# Mutating a nanobody against the transcriptional regulator SlyA

The target was SlyA from Alphaproteobacteria, a transcriptional regulator of the MarR family. The site of interest was a largely helical surface, with adjoining loops and strands, that mixed charged and nonpolar side chains.

Target sequence: MTRTAKDHIDTDQADQGPKLGNITSYLLNRIVHRYNQSVKADIKGAGLTTVATRIIVSLKVYGQMTVNELCVHAIAEQPAMSRALDKLEAEGRITRRVSEEDSRSRVVELTESGAALYEQVWPVLTGANETMLKGLSSEDREALQRILMTVLKNIRKNPI

Starting binder, a nanobody (VHH) of 119 residues: EVQLVESGGGVVQPGGSLRLSCAASGFTISKYAMSWVRQAPGKGPEWVSSILANWNITMYADSVKGRFTISRDNSKNTLYLQMNSLRPEDTALYYCAKDRGFGEYWDRSSQGTLVTVSS

Predicted structure:
């Protein structure tokens, strides 16, 4: 037995009580907060809030969406979504109409002006994402994506 | 009424080609992101390719990149998948879907079209 009690005890683990950083939910909250802060000035410079940016991106990627679908994708409640959509529509970035599939639903569509905003902010968002992932191998990035999807599946209420 | 009808599947030898079609009715295909998904025997659904709404942006699974081409004809409201250099592992039931999210939620309302690649 060549290990000493000092080597075994001298780890940070042995001298500390529970760390909040070891609780996955605390770590995720800190990551999301820091990411949002890192892009805040640039999206505000484009005249966008976080919710409005998410609306623009979601519509660019998925095309036409219902208001309910946008609430899920943009992580926003109906009142905040309604205000964001009103502003974007007044600025000519989106249009709204009654759904062909369900007359009780309204659908939102991106205009060319809205698509131009996407082109302005998308490099900011992807650049911030690359900075956040700096130093991770391709394998680690794939594992991270898989792990996060598993965690999300455990707690989500909708299939997205 | 929303409907998606796939066609163009069949039996081909390795290295062969097929063109799949997905005729849509009840909605305008160009206003949605559209995807091809396949399901091999004994396996879960696997995303193959997507084309974004109102834009000419296409995406492919690594396993099909360079061999498959997604496209659409808005005048016929039809989505296509050109499959070249087919391999036995491409054998699956292929279907199209409106893409609503992370790729885990597929609103499958169609029977699909079977592609079999065998010698």
């Amino acid at each position: 037995m060549t290990r000493t009690a000092k080597d075994h005890i001298d780890t940070d683990q042995a001298d500390q009580g529970p760390k909040l950083g070891n609780i996955t939910s605390y770590l995720l909250n800190r990551i999301v907060h820091r990411y949002n802060q890192s892009v805040k000035a640039d999206i505000k410079g484009a005249g966008l809030t976080t919710v409005a940016t998410r609306i623009i991106v979601s519509l660019k990627v998925y095309g036409q969406m219902t208001v309910n679908e946008l609430c899920v994708h943009a992580i926003a409640e109906q009142p905040a979504m309604s205000r964001a959509l009103d502003k974007l529509e007044a600025e000519g970035r989106i249009t709204r109409r009654v759904s062909e599939e369900d007359s009780r639903s309204r659908v939102v569509e991106l205009t060319e002006s809205g698509a131009a905003l996407y082109e302005q902010v998308w490099p900011v968002l992807t650049g911030a994402n690359e900075t956040m992932l700096k130093g991770l191998s391709s394998e680690d990035r794939e594992a991270l994506q898989r792990i996060l999807m598993t965690v999300l599946k455990n707690i989500r209420k909708n299939p997205i | 009424e929303v409907q998606l009808v796939e066609s163009g599947g069949g039996v081909v030898q390795p290295g062969g080609s097929l063109r799949l079609s997905c005729a849509a009715s009840g909605f305008t295909i160009s206003k949605y992101a559209m995807s091809w998904v396949r399901q091999a025997p004994g396996k879960g659904p696997e995303w193959v390719s997507s084309i974004l709404a109102n834009w000419n942006i296409t995406m492919y699974a690594d396993s099909v990149k360079g061999r498959f081409t997604i496209s659409r004809d808005n005048s016929k409201n039809t989505l296509y998948l050109q499959m070249n250099s087919l391999r036995p592992e491409d054998t699956a039931l292929y279907y199209c879907a409106k893409d609503r999210g992370f790729g885990e939620y597929w609103d499958r309302s169609s029977q699909g079209t079977l592609v079999t690649v065998s010698s």

Residues are numbered sequentially along each chain, not by an antibody scheme. Every structure and every judgment about binding came from computation, not measurement. The starting nanobody could not be placed on the target with confidence. Each trial was made on, and compared with, the best design so far, called the incumbent.

## The binder's CDR loops

Trial 1 made the mutation K98R in CDR3, and binding was expected to increase relative to the starting design. The complex now had a credible pose, in which R98 formed a salt bridge with E101 in a target loop. Arginine keeps the charge of lysine but reaches farther and offers more hydrogen-bond donors, which may have suited this carboxylate. The variant became the incumbent.

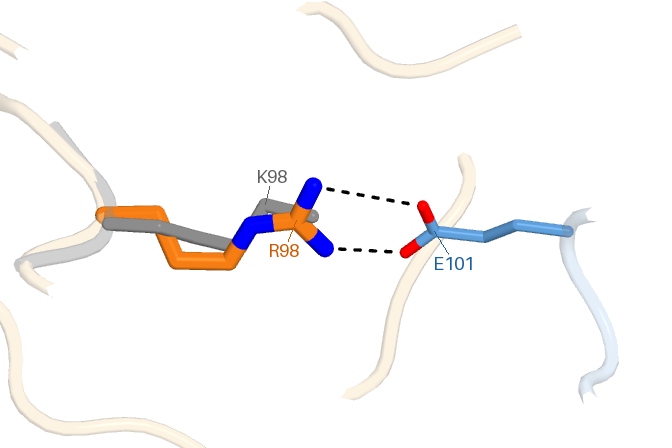
K98R beside target E101, with the old side chain in gray, the new one in orange and the target in blue. Throughout, dashed lines are the polar contacts of just the one model drawn; the text counts only contacts that most of the models share.

In trial 2, the binder bearing L52M and W55F in CDR2 was predicted to engage the target far less tightly than the incumbent. L52 had rested against target V61, and W55 against target K60 and A115. The variant had no reliable pose from which to read new contacts. A more flexible chain and a smaller ring may together have loosened this patch, and both mutations were discarded.

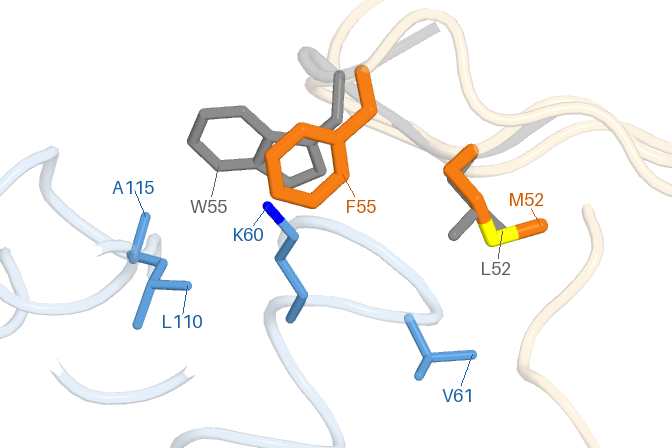
L52M and W55F laid onto the earlier design's pose, near target K60, V61, L110 and A115.

With Y32F in CDR1, the mutation of trial 3, the modelled association seemed to hold. Y32 had both lain against target Q64 and hydrogen-bonded to it. Phenylalanine, which lacks the hydroxyl, kept only the packing, suggesting that the hydrogen bond added little. The incumbent stayed, with Y32.

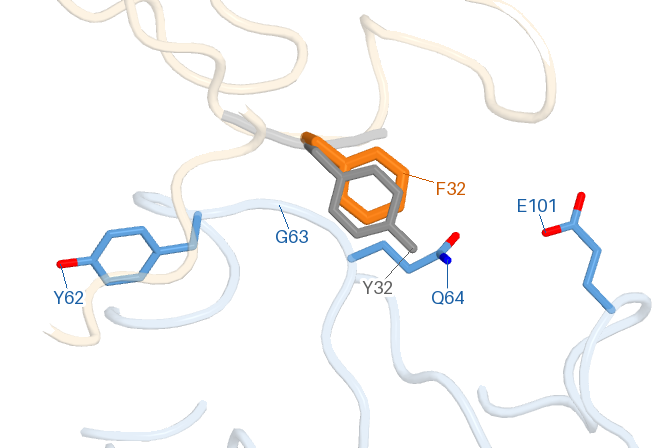
Y32F among target Y62, G63, Q64 and E101.

Trial 4 swapped in W55F alone, which was predicted to leave the nanobody a weaker binder. Tryptophan had spanned target K60 and A115, whereas the smaller phenyl ring reached only K60. A new salt bridge between binder E104 and target K153 apparently did not compensate, and W55 was retained. The loss was milder than in trial 2, implying that L52M had added to the damage there.

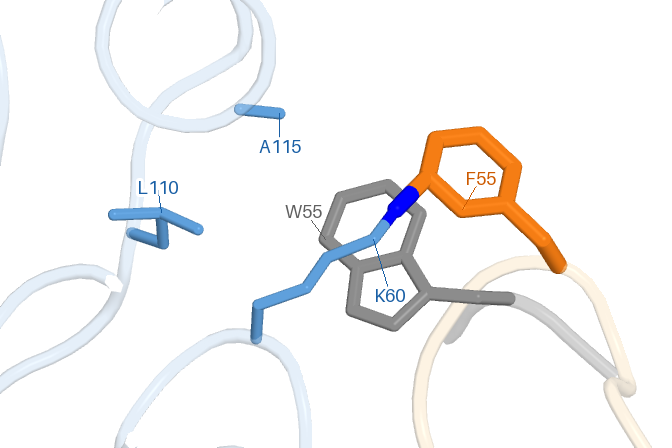
W55F with target K60, L110 and A115.

Trial 5 combined R98Y and D99Y in CDR3, and binding was expected to decrease sharply. R98 had been paired with target E101, while D99 had only grazed target Y62. With bulky, neutral rings at both positions, the binder could no longer be placed with confidence. Removal of the salt bridge was a plausible cause, although D99Y could also have contributed. Neither mutation was kept.

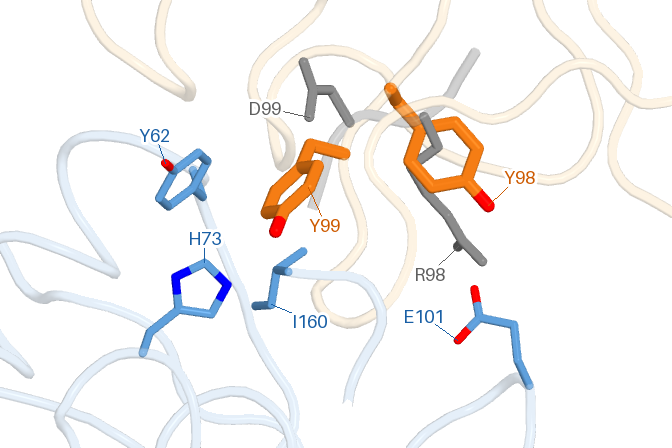
R98Y and D99Y near target Y62, H73, E101 and I160.

## The target's helical surface

In trial 6, the binder bearing F102D was predicted to hold the target much less tightly than the incumbent. F102 had nestled among target E69, V72, H73, P159 and I160, where a helix met the end of the chain. The aspartate variant gave no dependable pose and was rejected. A short, charged side chain is costly to bury and probably could not replace the broad nonpolar face of the ring.

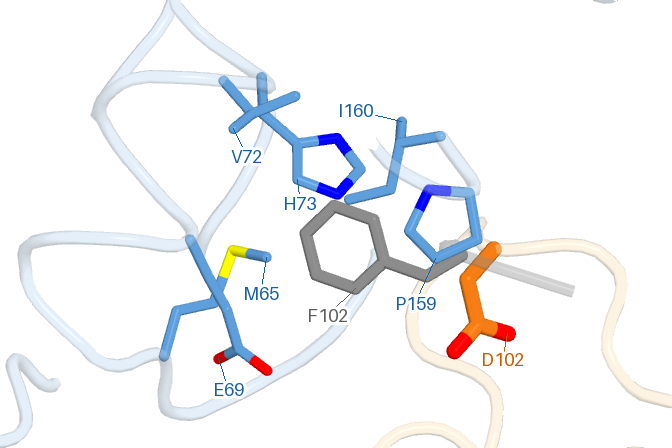
F102D with target M65, E69, V72, H73, P159 and I160.

With W55D and R100K together in trial 7, the computed association seemed to improve. At binder position 55, packing against target K60 and A115 gave way to a salt bridge with K60, although the aspartate also lay near the like charge of target E119. K100 preserved the arginine's salt bridge to target E69 and its backbone hydrogen bond to H73, and added packing against E69. Elsewhere, binder V2 met target E101, and binder E104 paired with target R156.

Charge pairing may thus have replaced the packing of W55 in a way that phenylalanine could not, but neither mutation was tested alone. Both were carried forward.

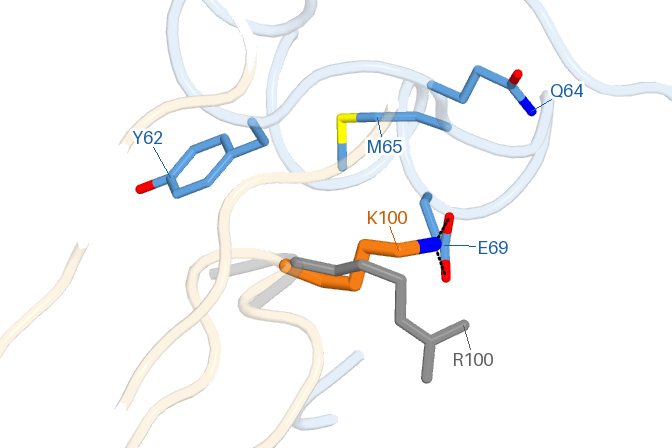
R100K with target Y62, Q64, M65 and E69.

## CDR1 and CDR2

Trial 8 swapped in K31H in CDR1, which left an about equally good binder by prediction. K31 had formed a salt bridge with target E109 while lying close to the positive charge of target R97. Histidine gave up both, kept the packing and backbone hydrogen bond with target Q64, and added a further hydrogen bond to that residue. The gains and losses may have cancelled, and K31 stayed.

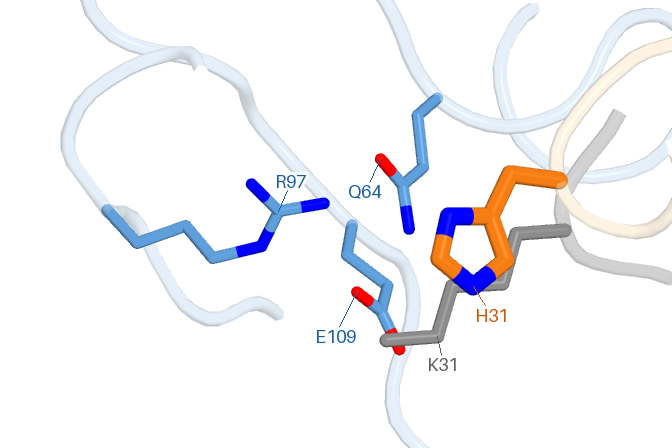
K31H beside target Q64, R97 and E109.

Trial 9 introduced L52I and I57T in CDR2, and binding was expected to rise above that of the incumbent. Leucine had packed against target V61, whereas isoleucine only brushed K60 and V61. Position 57 made no lasting contact with the target before or after. Binder D55 was no longer close to target E119, which may have eased repulsion, but binder E104 lost its salt bridge to target R156. The contacts did not clearly explain the gain. Both mutations passed into the new incumbent.

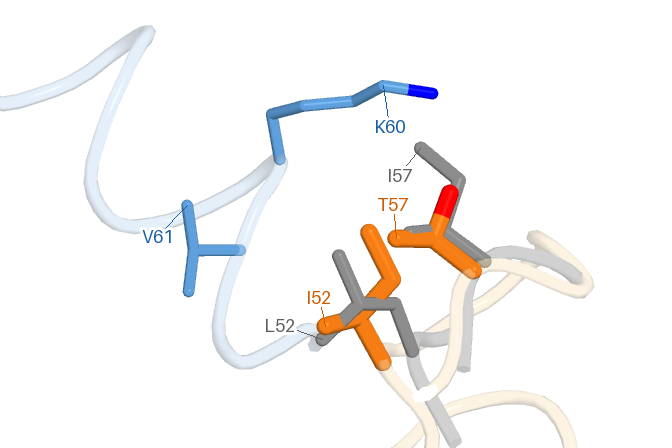
L52I and I57T with target K60 and V61.

## Around target Y62 and Q64

In trial 10, the binder bearing D99F was predicted to engage the target far less tightly. Phenylalanine packed against target Y62, which the aspartate had scarcely reached, and binder Y32 gained a hydrogen bond to target E101. However, binder F102 lost its contacts with target H73, P159 and I160. The new ring seemed to have gained a local contact by disturbing a more valuable neighbor, so D99 remained.

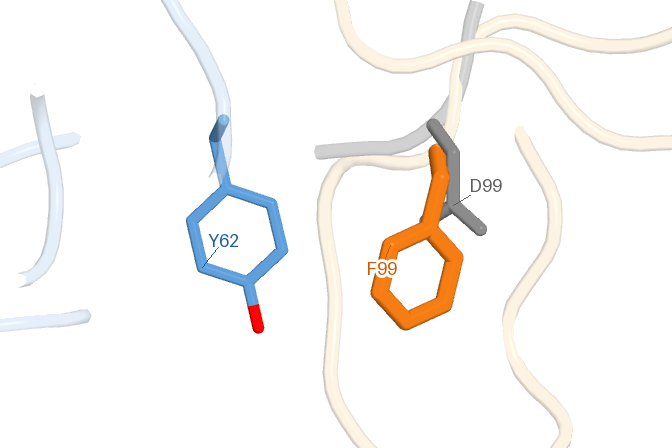
D99F beside target Y62.

With Y32S, A33V and R98K in trial 11, the modelled association deteriorated severely. In the incumbent, Y32 had leaned on target Q64, A33 had lain against target Y62 with their backbones hydrogen-bonded, and R98 had paired with target E101. No trustworthy pose emerged for the variant, which was dropped. The return to lysine probably undid the gain of trial 1, but losing the ring at 32 or crowding the backbone at 33 could also have mattered.

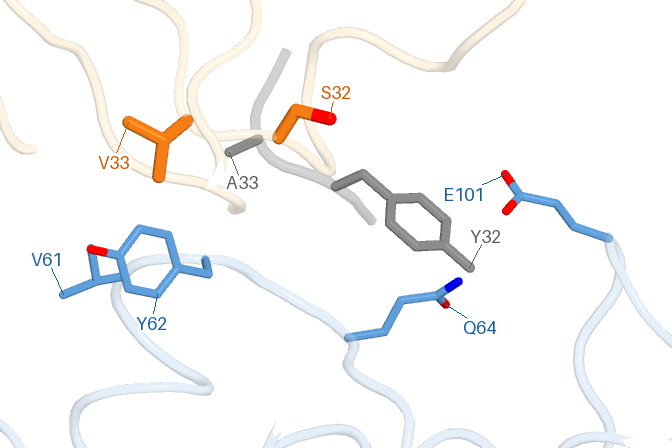
Y32S and A33V near target V61, Y62, Q64 and E101.

Trial 12 swapped in Y32W, I52V and R98M, giving what was predicted to be a much weaker binder. W32 still packed against target Q64, and V52 sat against target V61, but the uncharged M98 lost the salt bridge to E101 and found no stable partner. Binder V2, K100 and F102 also lost packing against target E101, E69 and V72, respectively, while binder E104 gained contact with P159. The result again pointed toward R98 without isolating it, and the incumbent stood.

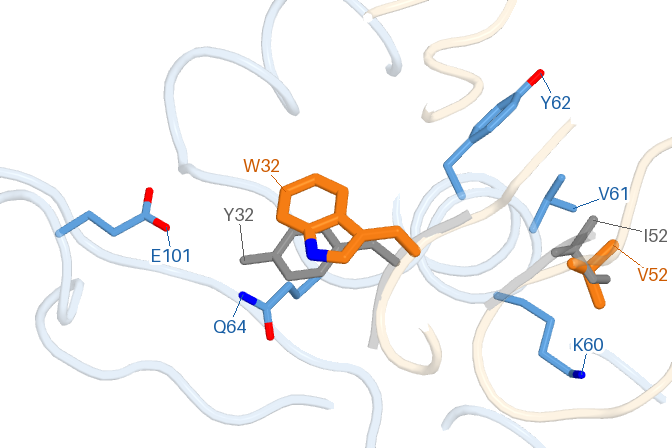
Y32W and I52V with target K60, V61, Y62, Q64 and E101.

Trial 13 combined K31A, G101T and F102L, and binding was expected to fall far below that of the incumbent. A31 kept its contacts with target Q64 but lost those with E109, including the salt bridge. T101, like the glycine before it, only skimmed the target. F102 had been surrounded by target M65, V72, H73, P159 and I160, whereas leucine merely grazed Y62.

New packing of binder E104 against target M149, and of binder Y105 against P159, did not rescue the variant, and it was set aside. Loss of the ring at 102 was a likely contributor, given trial 6, though the other mutations could not be excluded.

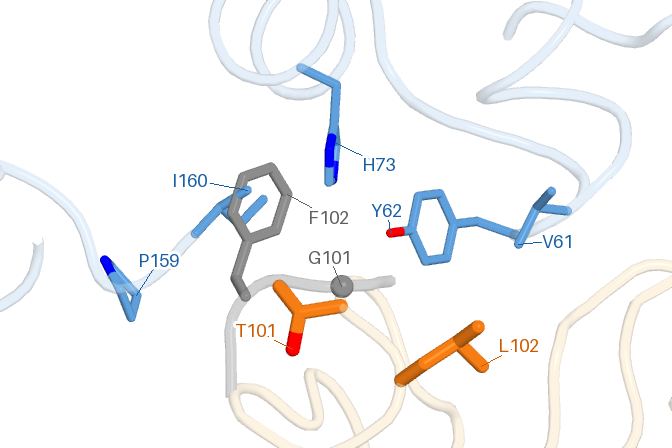
G101T and F102L, with the old binder laid onto the new pose, near target V61, Y62, H73, P159 and I160.

## CDR1 and the margins of the interface

In trial 14, the binder bearing G26D in CDR1 was predicted to engage the target less tightly. Glycine had lightly touched target E101, whereas aspartate made no persistent contact. Binder V2 also lost its packing against E101, although binder E104 gained a salt bridge with target K153. A negative charge may have been unwelcome near E101, or the loop may have needed the flexibility of glycine. G26 was retained.

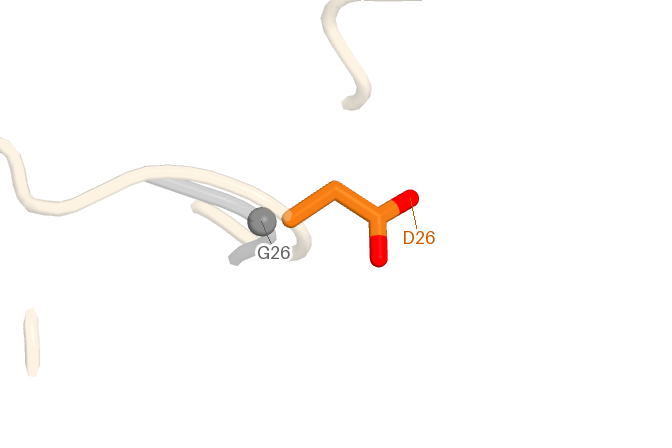
G26D, with no target residue close enough to be drawn.

With Y32F, N56D and W106F in trial 15, the computed association seemed to improve. F32 packed against target Q64 as tyrosine had, and positions 56 and 106 made no consistent target contact before or after. The changes appeared elsewhere. Binder K100 gained a hydrogen bond to the backbone of target Q64, F102 a backbone hydrogen bond to target Y62, and E104 a salt bridge with target K153. Meanwhile, binder K31 lost its packing against target Q64, and F102 its packing against target V72 and H73.

Y32F had been neutral in an earlier background, so the other mutations may have acted indirectly by adjusting the loops, but no single one could be credited. All three were kept.

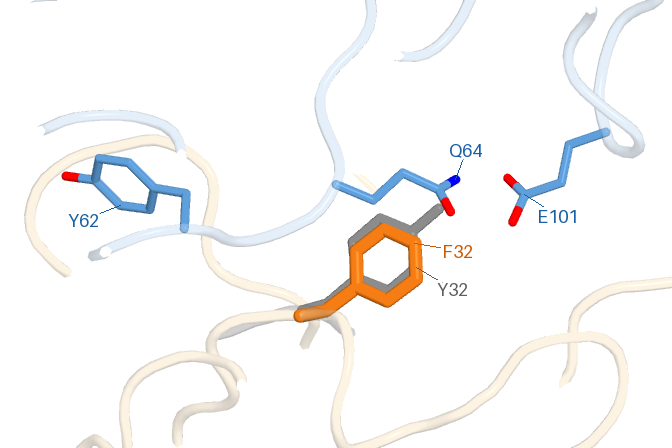
Y32F beside target Y62, Q64 and E101.

## The assembled interface

The design from trial 15 was the best overall, and its predicted binding far exceeded that of the start. It carried Y32F, L52I, W55D, N56D, I57T, K98R, R100K and W106F, and its interface was modelled with confidence.

Final sequence: EVQLVESGGGVVQPGGSLRLSCAASGFTISKFAMSWVRQAPGKGPEWVSSIIANDDTTMYADSVKGRFTISRDNSKNTLYLQMNSLRPEDTALYYCARDKGFGEYFDRSSQGTLVTVSS

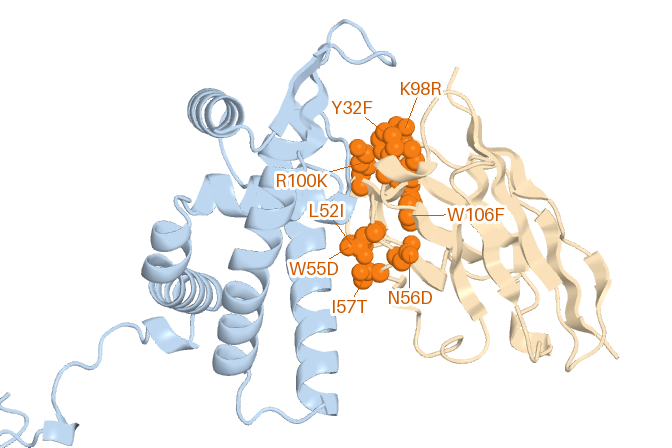
The final complex, with the target in pale blue, the binder in pale orange and the side chains that differ from the start as orange spheres.

The predictions favored a binder with arginine at 98, paired with target E101, and phenylalanine at 102, which finally rested against the nonpolar M149 and I160 of the target. Complementary charges surrounded these anchors: binder K31 with target E109, D55 with K60, K100 with E69, E104 with K153, and R108 with E101. The small binder residues A33 and A53 made backbone hydrogen bonds with target Y62 and V61. Further packing came from binder I52 against target V61 and from Y105 against P159 and I160. Binder position 32 accepted tyrosine or phenylalanine beside target Q64, and position 31 tolerated histidine.

The predictions disfavored aspartate at binder positions 102 and 26, a bulky ring at 99, and phenylalanine at 55, which offered neither the reach of tryptophan nor the charge of aspartate. Every combination that replaced R98 or F102 also fared far worse, so the models favored adding contacts only where both anchors stayed engaged.